User: What is this starting design, and how does it sit on its target, a RES domain-containing protein from Pseudomonadota?

Target: MRKEKLQEYLFRFEGAVFRGHNPRWSYAPNSGEGARRNGGRFNPKGVAALYTSWSQSGAWVEAQQGFRFKAQPLTICQYDVDCDNVLDLTDETVLLNCGIKPSTLSCAWLDQVTQSQTPDSWHLSKQLISAKVNAIIVPSFARGATREMKNIVFWRWSDTPPNMVKVIDDFDELTLQCGKSIR

Starting binder: MKREPYGLILLAVDRKDLNKIIGEVTYPSVPELIKKIKVKDPEKFEEIVERYYEKIQAARPSELYDLKMELGEELSELAGAKIVPMIIPRRAN

The predicted pose of the binder on its target:
């Protein structure tokens, strides 16, 4: 990876993202604790991350991982995003010029963890975090994802600026579902 | 004073593979979904969506889960696919 080149492609992302939640336990919709504990494709264990989708249908597909025979009860939360230092890894020019292989993104990370190996995507994530990248845009690798489905994975965020990822609560009534924090 | 705090998305998925999306629309574009899936009674399907859309706009957040599930069940009875409603908040003015 070419860290100097990477800086040329960092940008500010403003928009909406989506994430599915169990409606009974939507107390901390902005929490990265599950990912910190278990690891994910783009975060080692011990590193918090918030996995979101570019679209509602992408969020649905992501939520079906492991339960493909059931329509799980889901609340799809919409988040308002204003986050700097975002890197778009769905852009082939960015991948080429930064020296990032697509196969690093798509690697069999769970199999690698199960075999006591460090996933290739964890090595990449550590390098990007060290380079002060706050979030990445990546293809969805979920089964059933279309080519257009993208995810945004945040490593640094809060519900206030400067790297804001916040549930949209335009009418105060949504606060009852989202304002119940598990502390 | 038109108060519509929520948007409504209808996702149609394969009953045998919930990862397989057949179609997706945002209310009021319901006819576009009907064209993509076989619906036994399109007029009734649209009436159900409109009725629940109005209920959703007047609902408290604690009521949204039950309304979503009821809507999905009623629509799925008329369709050749499972219909998954998604309620999302709208931004203020």
């Amino acid at each position: 990876m070419r860290k100097e080149k990477l800086q040329e492609y960092l940008f500010r992302f403003e928009g909406a993202v989506f994430r599915g939640h169990n409606p009974r336990w939507s107390y901390a919709p902005n929490s990265g604790e599950g990912a910190r504990r278990n690891g994910g494709r783009f975060n080692p264990k011990g590193v918090a991350a918030l996995y979101t989708s570019w679209s509602q249908s992408g969020a649905w597909v992501e939520a079906q991982q492991g339960f493909r025979f059931k329509a799980q009860p889901l609340t799809i939360c919409q988040y308002d995003v204003d986050c700097d230092n975002v890197l778009d890894l769905t852009d082939e020019t960015v991948l080429l010029n930064c020296g990032i292989k697509p196969s690093t993104l798509s690697c069999a990370w769970l199999d690698q963890v199960t075999q006591s190996q460090t996933p290739d995507s964890w090595h990449l994530s550590k390098q990007l975090i060290s380079a002060k990248v706050n979030a990445i845009i990546v293809p969805s690798f979920a089964r059933g994802a279309t080519r257009e489905m993208k995810n945004i994975v945040f490593w640094r965020w809060s519900d206030t600026p400067p790297n804001m990822v916040k549930v949209i609560d335009d009418f105060d009534e949504l606060t009852l579902q989202c304002g119940k924090s598990i502390r | 004073m038109k108060r519509e705090p929520y948007g409504l998305i209808l996702l149609a998925v394969d009953r045998k593979d919930l990862n397989k999306i057949i179609g997706e629309v945002t209310y009021p574009s319901v006819p576009e979904l009907i064209k993509k899936i076989k619906v036994k009674d399109p007029e009734k399907f649209e009436e159900i969506v409109e009725r629940y859309y109005e209920k959703i706009q007047a609902a408290r957040p604690s009521e949204l889960y039950d309304l979503k599930m009821e809507l999905g069940e009623e629509l799925s009875e008329l369709a050749g696919a499972k219909i998954v409603p998604m309620i999302i908040p709208r931004r203020a003015n």

Expert: It is a 93-residue minibinder. The structures and binding effects described here all come from prediction, with no laboratory measurement behind them. Binder Leu11 and Val84 rest on the target's helical Trp60, and Met86 reaches target Gln56 and Ile76. The binder's third helix meets target Pro73 and Leu74, while Pro5 lies against target Phe171. Binder Asp17 and Arg91 form salt bridges with target Arg143 and Asp80, respectively.

User: What does Asp17→Phe do to the binder?

Expert: It gives a large predicted gain and becomes the parent sequence. The salt bridge to target Arg143 disappears, and Phe17 finds no steady partner, so local contacts don't explain the result. Elsewhere, binder Lys68 and Met69 settle onto target Pro73, suggesting a better seating of the third helix.

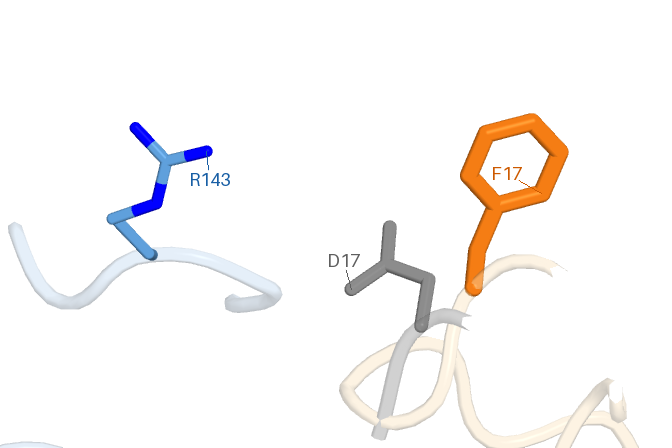
Asp17→Phe near target Arg143, with the old side chain gray, the new one orange and target residues blue. Throughout, dashed lines are the polar contacts of just the one model drawn; the description keeps to bonds found in a majority of the models.

User: Next, Leu18→Asn + Lys68→Met?

Expert: The modelled interaction gets stronger, and both mutations are kept. Loop residue Leu18 only grazed the target, whereas Asn18 hydrogen-bonds to the backbone of target Phe69 and touches Lys70. Met68 gives up a hydrogen bond to target Thr75 but covers Leu74 as well as Pro73, a nonpolar patch suited to its uncharged chain. Either mutation could be responsible.

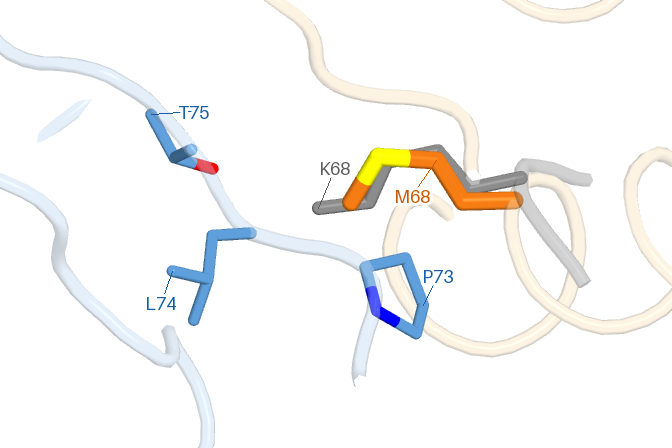
Lys68→Met beside target Pro73, Leu74 and Thr75.

User: What about Glu54→Lys, in the second helix?

Expert: Predicted binding is essentially unchanged, so the parent sequence stays. Neither side chain holds a contact with the target, which probably explains why reversing the charge matters so little.

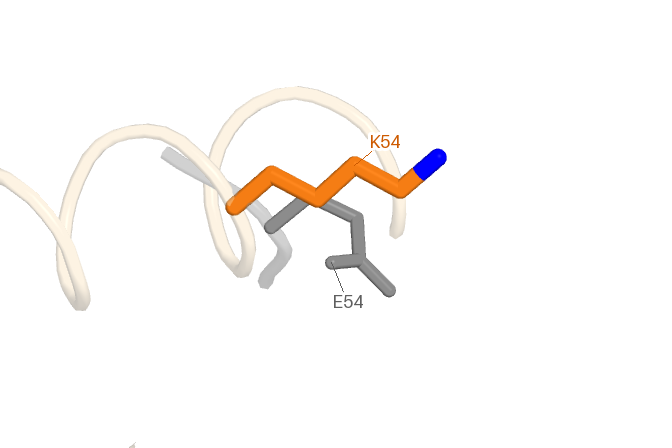
Glu54→Lys, with no target residue close enough to draw.

User: And Glu24→Phe, in the second strand?

Expert: The prediction stays level, and the mutation is not adopted. Glu24 hydrogen-bonds to target Gln56 and Ser57, and Phe24 leans on the same pair. Surface contact may make up for the lost bonds.

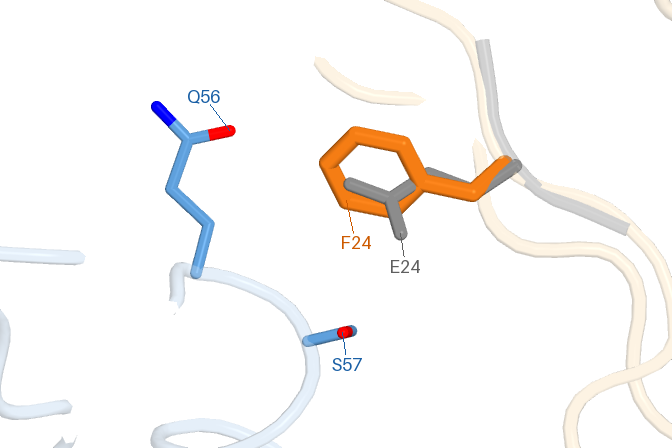
Glu24→Phe beside target Gln56 and Ser57.

User: How does Ile9→Val + Pro85→Leu + Arg91→Ile fare?

Expert: It is predicted to bind worse and is dropped. The shorter Val9 hardly reaches target Gln56. Ile91 still touches target Ile168 but cannot keep the salt bridge with Asp80. Leu85 gains a backbone hydrogen bond to target Leu74, yet the losses seem to outweigh it.

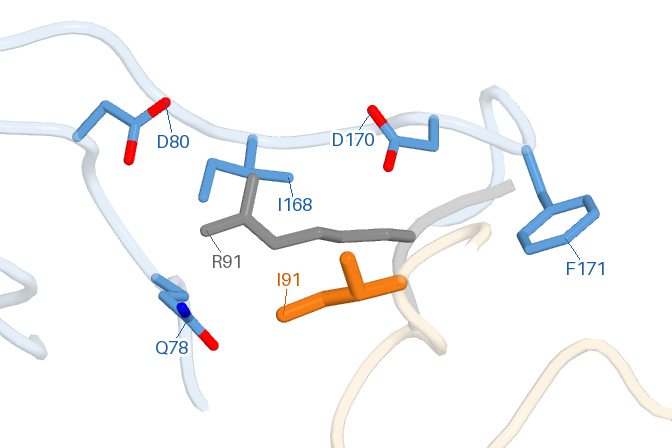
Arg91→Ile near target Asp80, Ile168 and Phe171.

User: What comes of Lys82→Arg + Pro89→Lys?

Expert: There is no clear predicted change, and the parent sequence stands. In the third strand, Arg82 stays against target Ala71 but loses the hydrogen bond to its backbone. Lys89 trades proline's contact with target Leu174 for a salt bridge to Glu173. These exchanges may cancel.

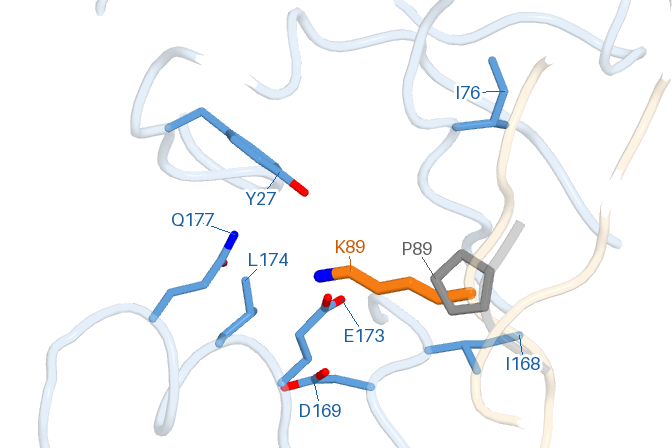
Pro89→Lys near target Glu173 and Leu174.

User: And Asn19→His + Ile87→Thr + Ile88→Val?

Expert: This is a better predicted binder, and all three carry forward. His19 replaces a hydrogen bond to the backbone of target Arg143 with contact across Arg143 and Gly144. Thr87 preserves the strand's backbone pairing with target Leu74 and Ile76, while adding a hydrogen bond to Thr75, a natural partner for its hydroxyl. Val88 largely withdraws from target Gln56 and Ile76. No single mutation can claim the credit.

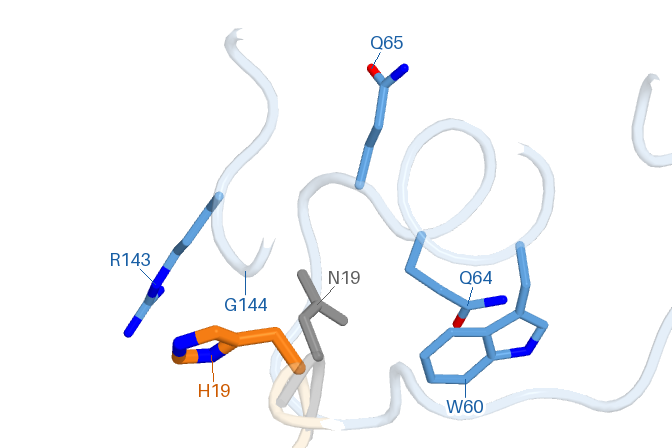
Asn19→His near target Trp60, Arg143 and Gly144.

User: What happens with Val13→Ile + Met86→Tyr?

Expert: The predicted loss is large, so the pair is discarded. Strand residues Val13 and Met86 both lie against target Trp60. Neither replacement does, although Tyr86 still touches target Ile76, and the binder shifts position. The space beside the tryptophan may be too tight for the added bulk.

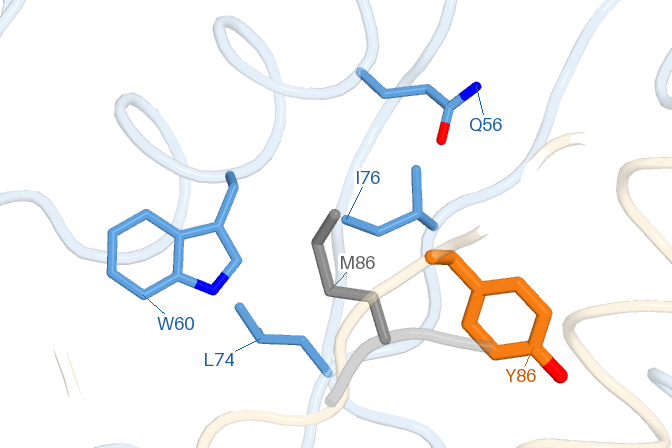
Met86→Tyr beside target Gln56, Trp60, Leu74 and Ile76.

User: How about Met68→Phe?

Expert: The modelled interaction gets much weaker, and Met68 stays. Methionine now spans target Pro23, Pro73 and Leu74, while phenylalanine reaches only Pro73. A flexible chain apparently fits this patch better than a rigid ring.

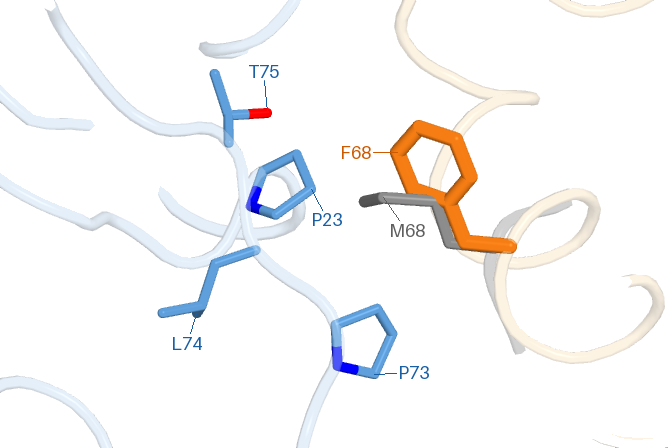
Met68→Phe among target Pro23, Pro73, Leu74 and Thr75.

User: What does Pro5→Leu do?

Expert: It is predicted to destabilize the complex severely and is not kept. Pro5 sits on target Phe171 and Glu173, but the variant cannot be placed reliably, so its contacts are unknown. Proline's ring may both fit the aromatic surface and stiffen the binder's loop.

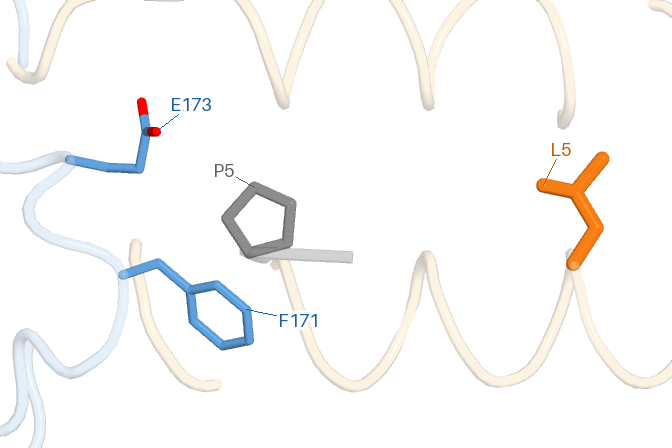
Pro5→Leu, overlaid on the parent sequence's pose, beside target Phe171 and Glu173.

User: Next, His19→Tyr + Tyr65→Ile + Arg91→Lys?

Expert: The result is a predicted loss, leaving the parent sequence in place. Tyr19 and Lys91 keep their predecessors' contacts. Helix residue Tyr65 covers target Pro23, Arg24 and Pro73 and hydrogen-bonds to Gln72, whereas Ile65 touches only Pro23 and Leu74. Losing the ring and hydroxyl is the likeliest cause, though it is not tested alone.

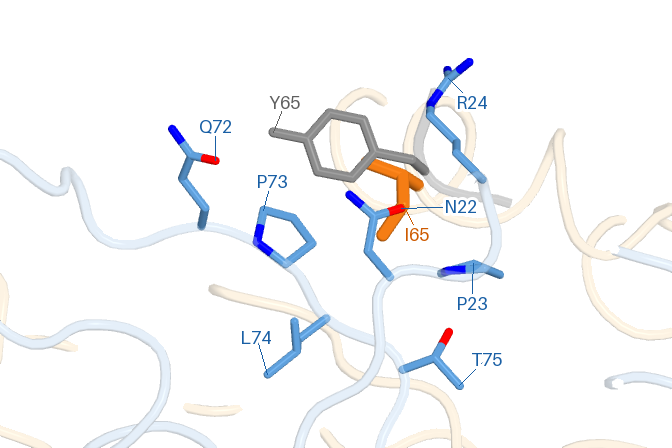
Tyr65→Ile near target Pro23, Arg24, Gln72, Pro73 and Leu74.

User: And Thr87→Met?

Expert: It makes a far poorer predicted binder and is set aside. Backbone pairing survives, but the hydrogen bond to target Thr75 becomes a simple contact, and binder Met68 loses target Pro23. The earlier Ile87 also lacked that bond, so shape may matter too: threonine and isoleucine both branch near the backbone, which favors a strand.

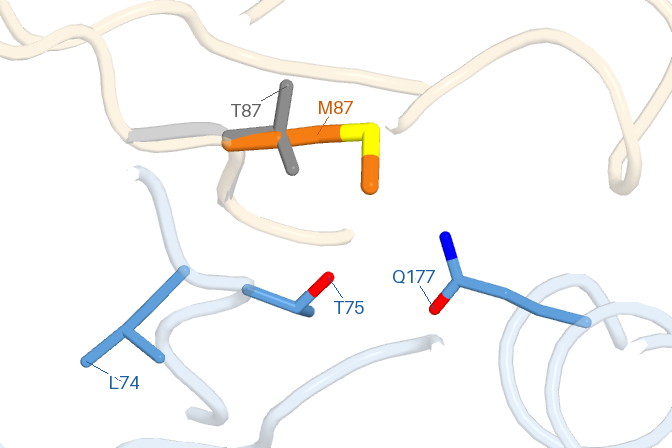
Thr87→Met beside target Leu74, Thr75 and Gln177.

User: What about Met68→Phe + Met69→Val + Lys82→Glu?

Expert: This is predicted to bind much worse, and none is kept. Phe68 again reaches only target Pro73, Val69 retains its contact with that proline, and Glu82 drifts from target Ala71. Phe68 alone already gives a large predicted loss, so this step says little about the other two.

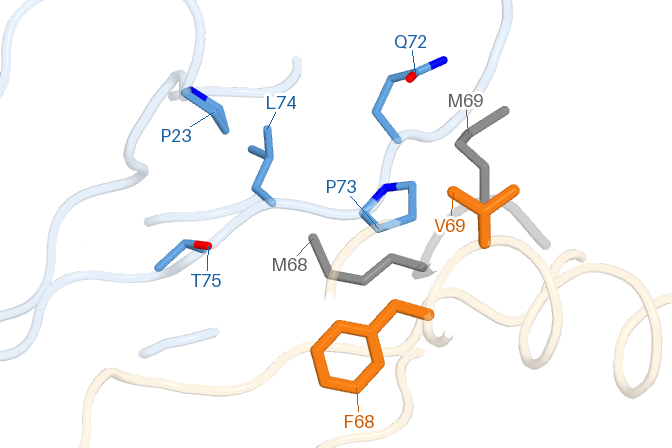
Met68→Phe + Met69→Val near target Pro23, Pro73 and Leu74.

User: How does Arg3→Leu + Ile21→Thr + Arg90→Lys turn out?

Expert: It brings a large predicted loss and is dropped, with no dependable binding arrangement to inspect. In the parent sequence's loops, Arg3 touches target Phe171 and pairs with Glu173, Ile21 rests on target Ser57 and Trp60, and Arg90 is marginal. Removing the charge at 3 or the nonpolar bulk at 21 could each be costly.

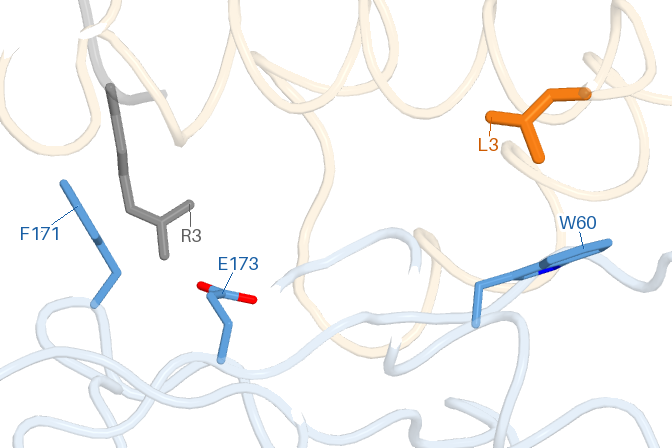
Arg3→Leu, overlaid on the parent sequence's pose, near target Trp60, Phe171 and Glu173.

User: And Pro5→Ala + Ala59→Gln?

Expert: The modelled interaction weakens sharply, so the parent sequence remains. The variant's placement is too uncertain to read contacts from. Loop residue Ala59 only brushes target Glu173, while Pro5 is the firmer contact. Together with the leucine result, this hints that proline itself matters, though Gln59 may contribute.

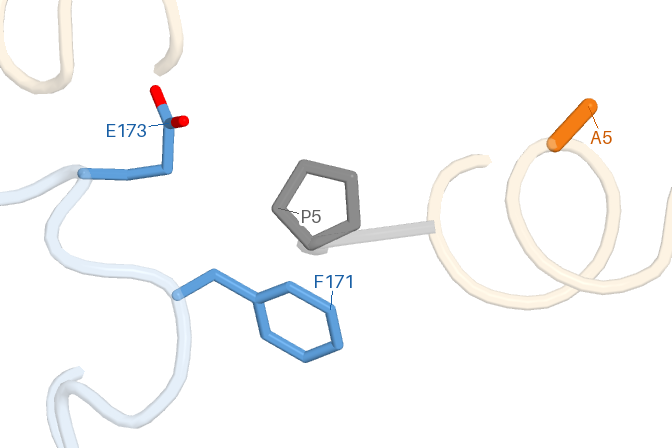
Pro5→Ala, superimposed on the parent sequence's pose, beside target Phe171 and Glu173.

User: What of Asn18→Leu + Met68→Leu?

Expert: The pair is predicted to destabilize the complex greatly and is not adopted. No trustworthy pose emerges. Asn18 touches target Lys70, and Met68 spans target Pro23, Pro73 and Leu74. Since earlier designs dock with Leu18, suspicion falls on the shorter, branched Leu68, but the two are not separated.

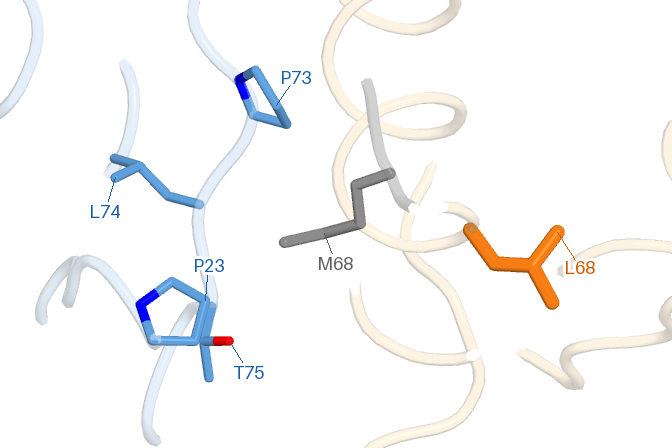
Met68→Leu, superimposed on the parent sequence's pose, among target Pro23, Pro73, Leu74 and Thr75.

User: Which design is best overall?

Expert: The one carrying Asp17→Phe + Leu18→Asn + Asn19→His + Lys68→Met + Ile87→Thr + Ile88→Val. It is predicted to bind far better than the start, with a confidently modelled interface.

Final binder: MKREPYGLILLAVDRKFNHKIIGEVTYPSVPELIKKIKVKDPEKFEEIVERYYEKIQAARPSELYDLMMELGEELSELAGAKIVPMTVPRRAN

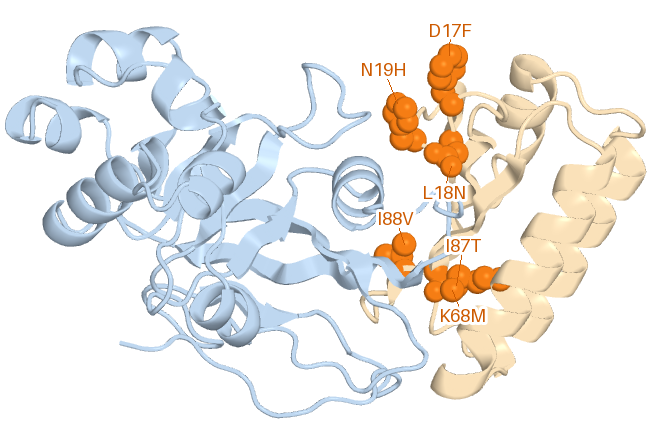
The final complex, with the target pale blue, the binder pale orange and side chains that differ from the start as orange spheres.

User: So what does this target want from a binder?

Expert: The predictions favor a strand paired with target Leu74 and Ile76, with a short, branched Thr87 bonding to target Thr75. Around target Pro23 and Pro73, they favor flexible, nonpolar Met68 and probably aromatic Tyr65. Binder Val13, Ile21 and Met86 supply modest nonpolar side chains for target Trp60. Pro5 suits target Phe171, and positive charges at binder positions 3 and 91 complement target Glu173 and Asp80, though their value is not isolated. At 17, phenylalanine is preferred to aspartate despite making no steady contact.

The predictions argue against replacing Pro5, placing phenylalanine at 68 or methionine at 87, and crowding target Trp60. Binder positions 24 and 54 appear more tolerant.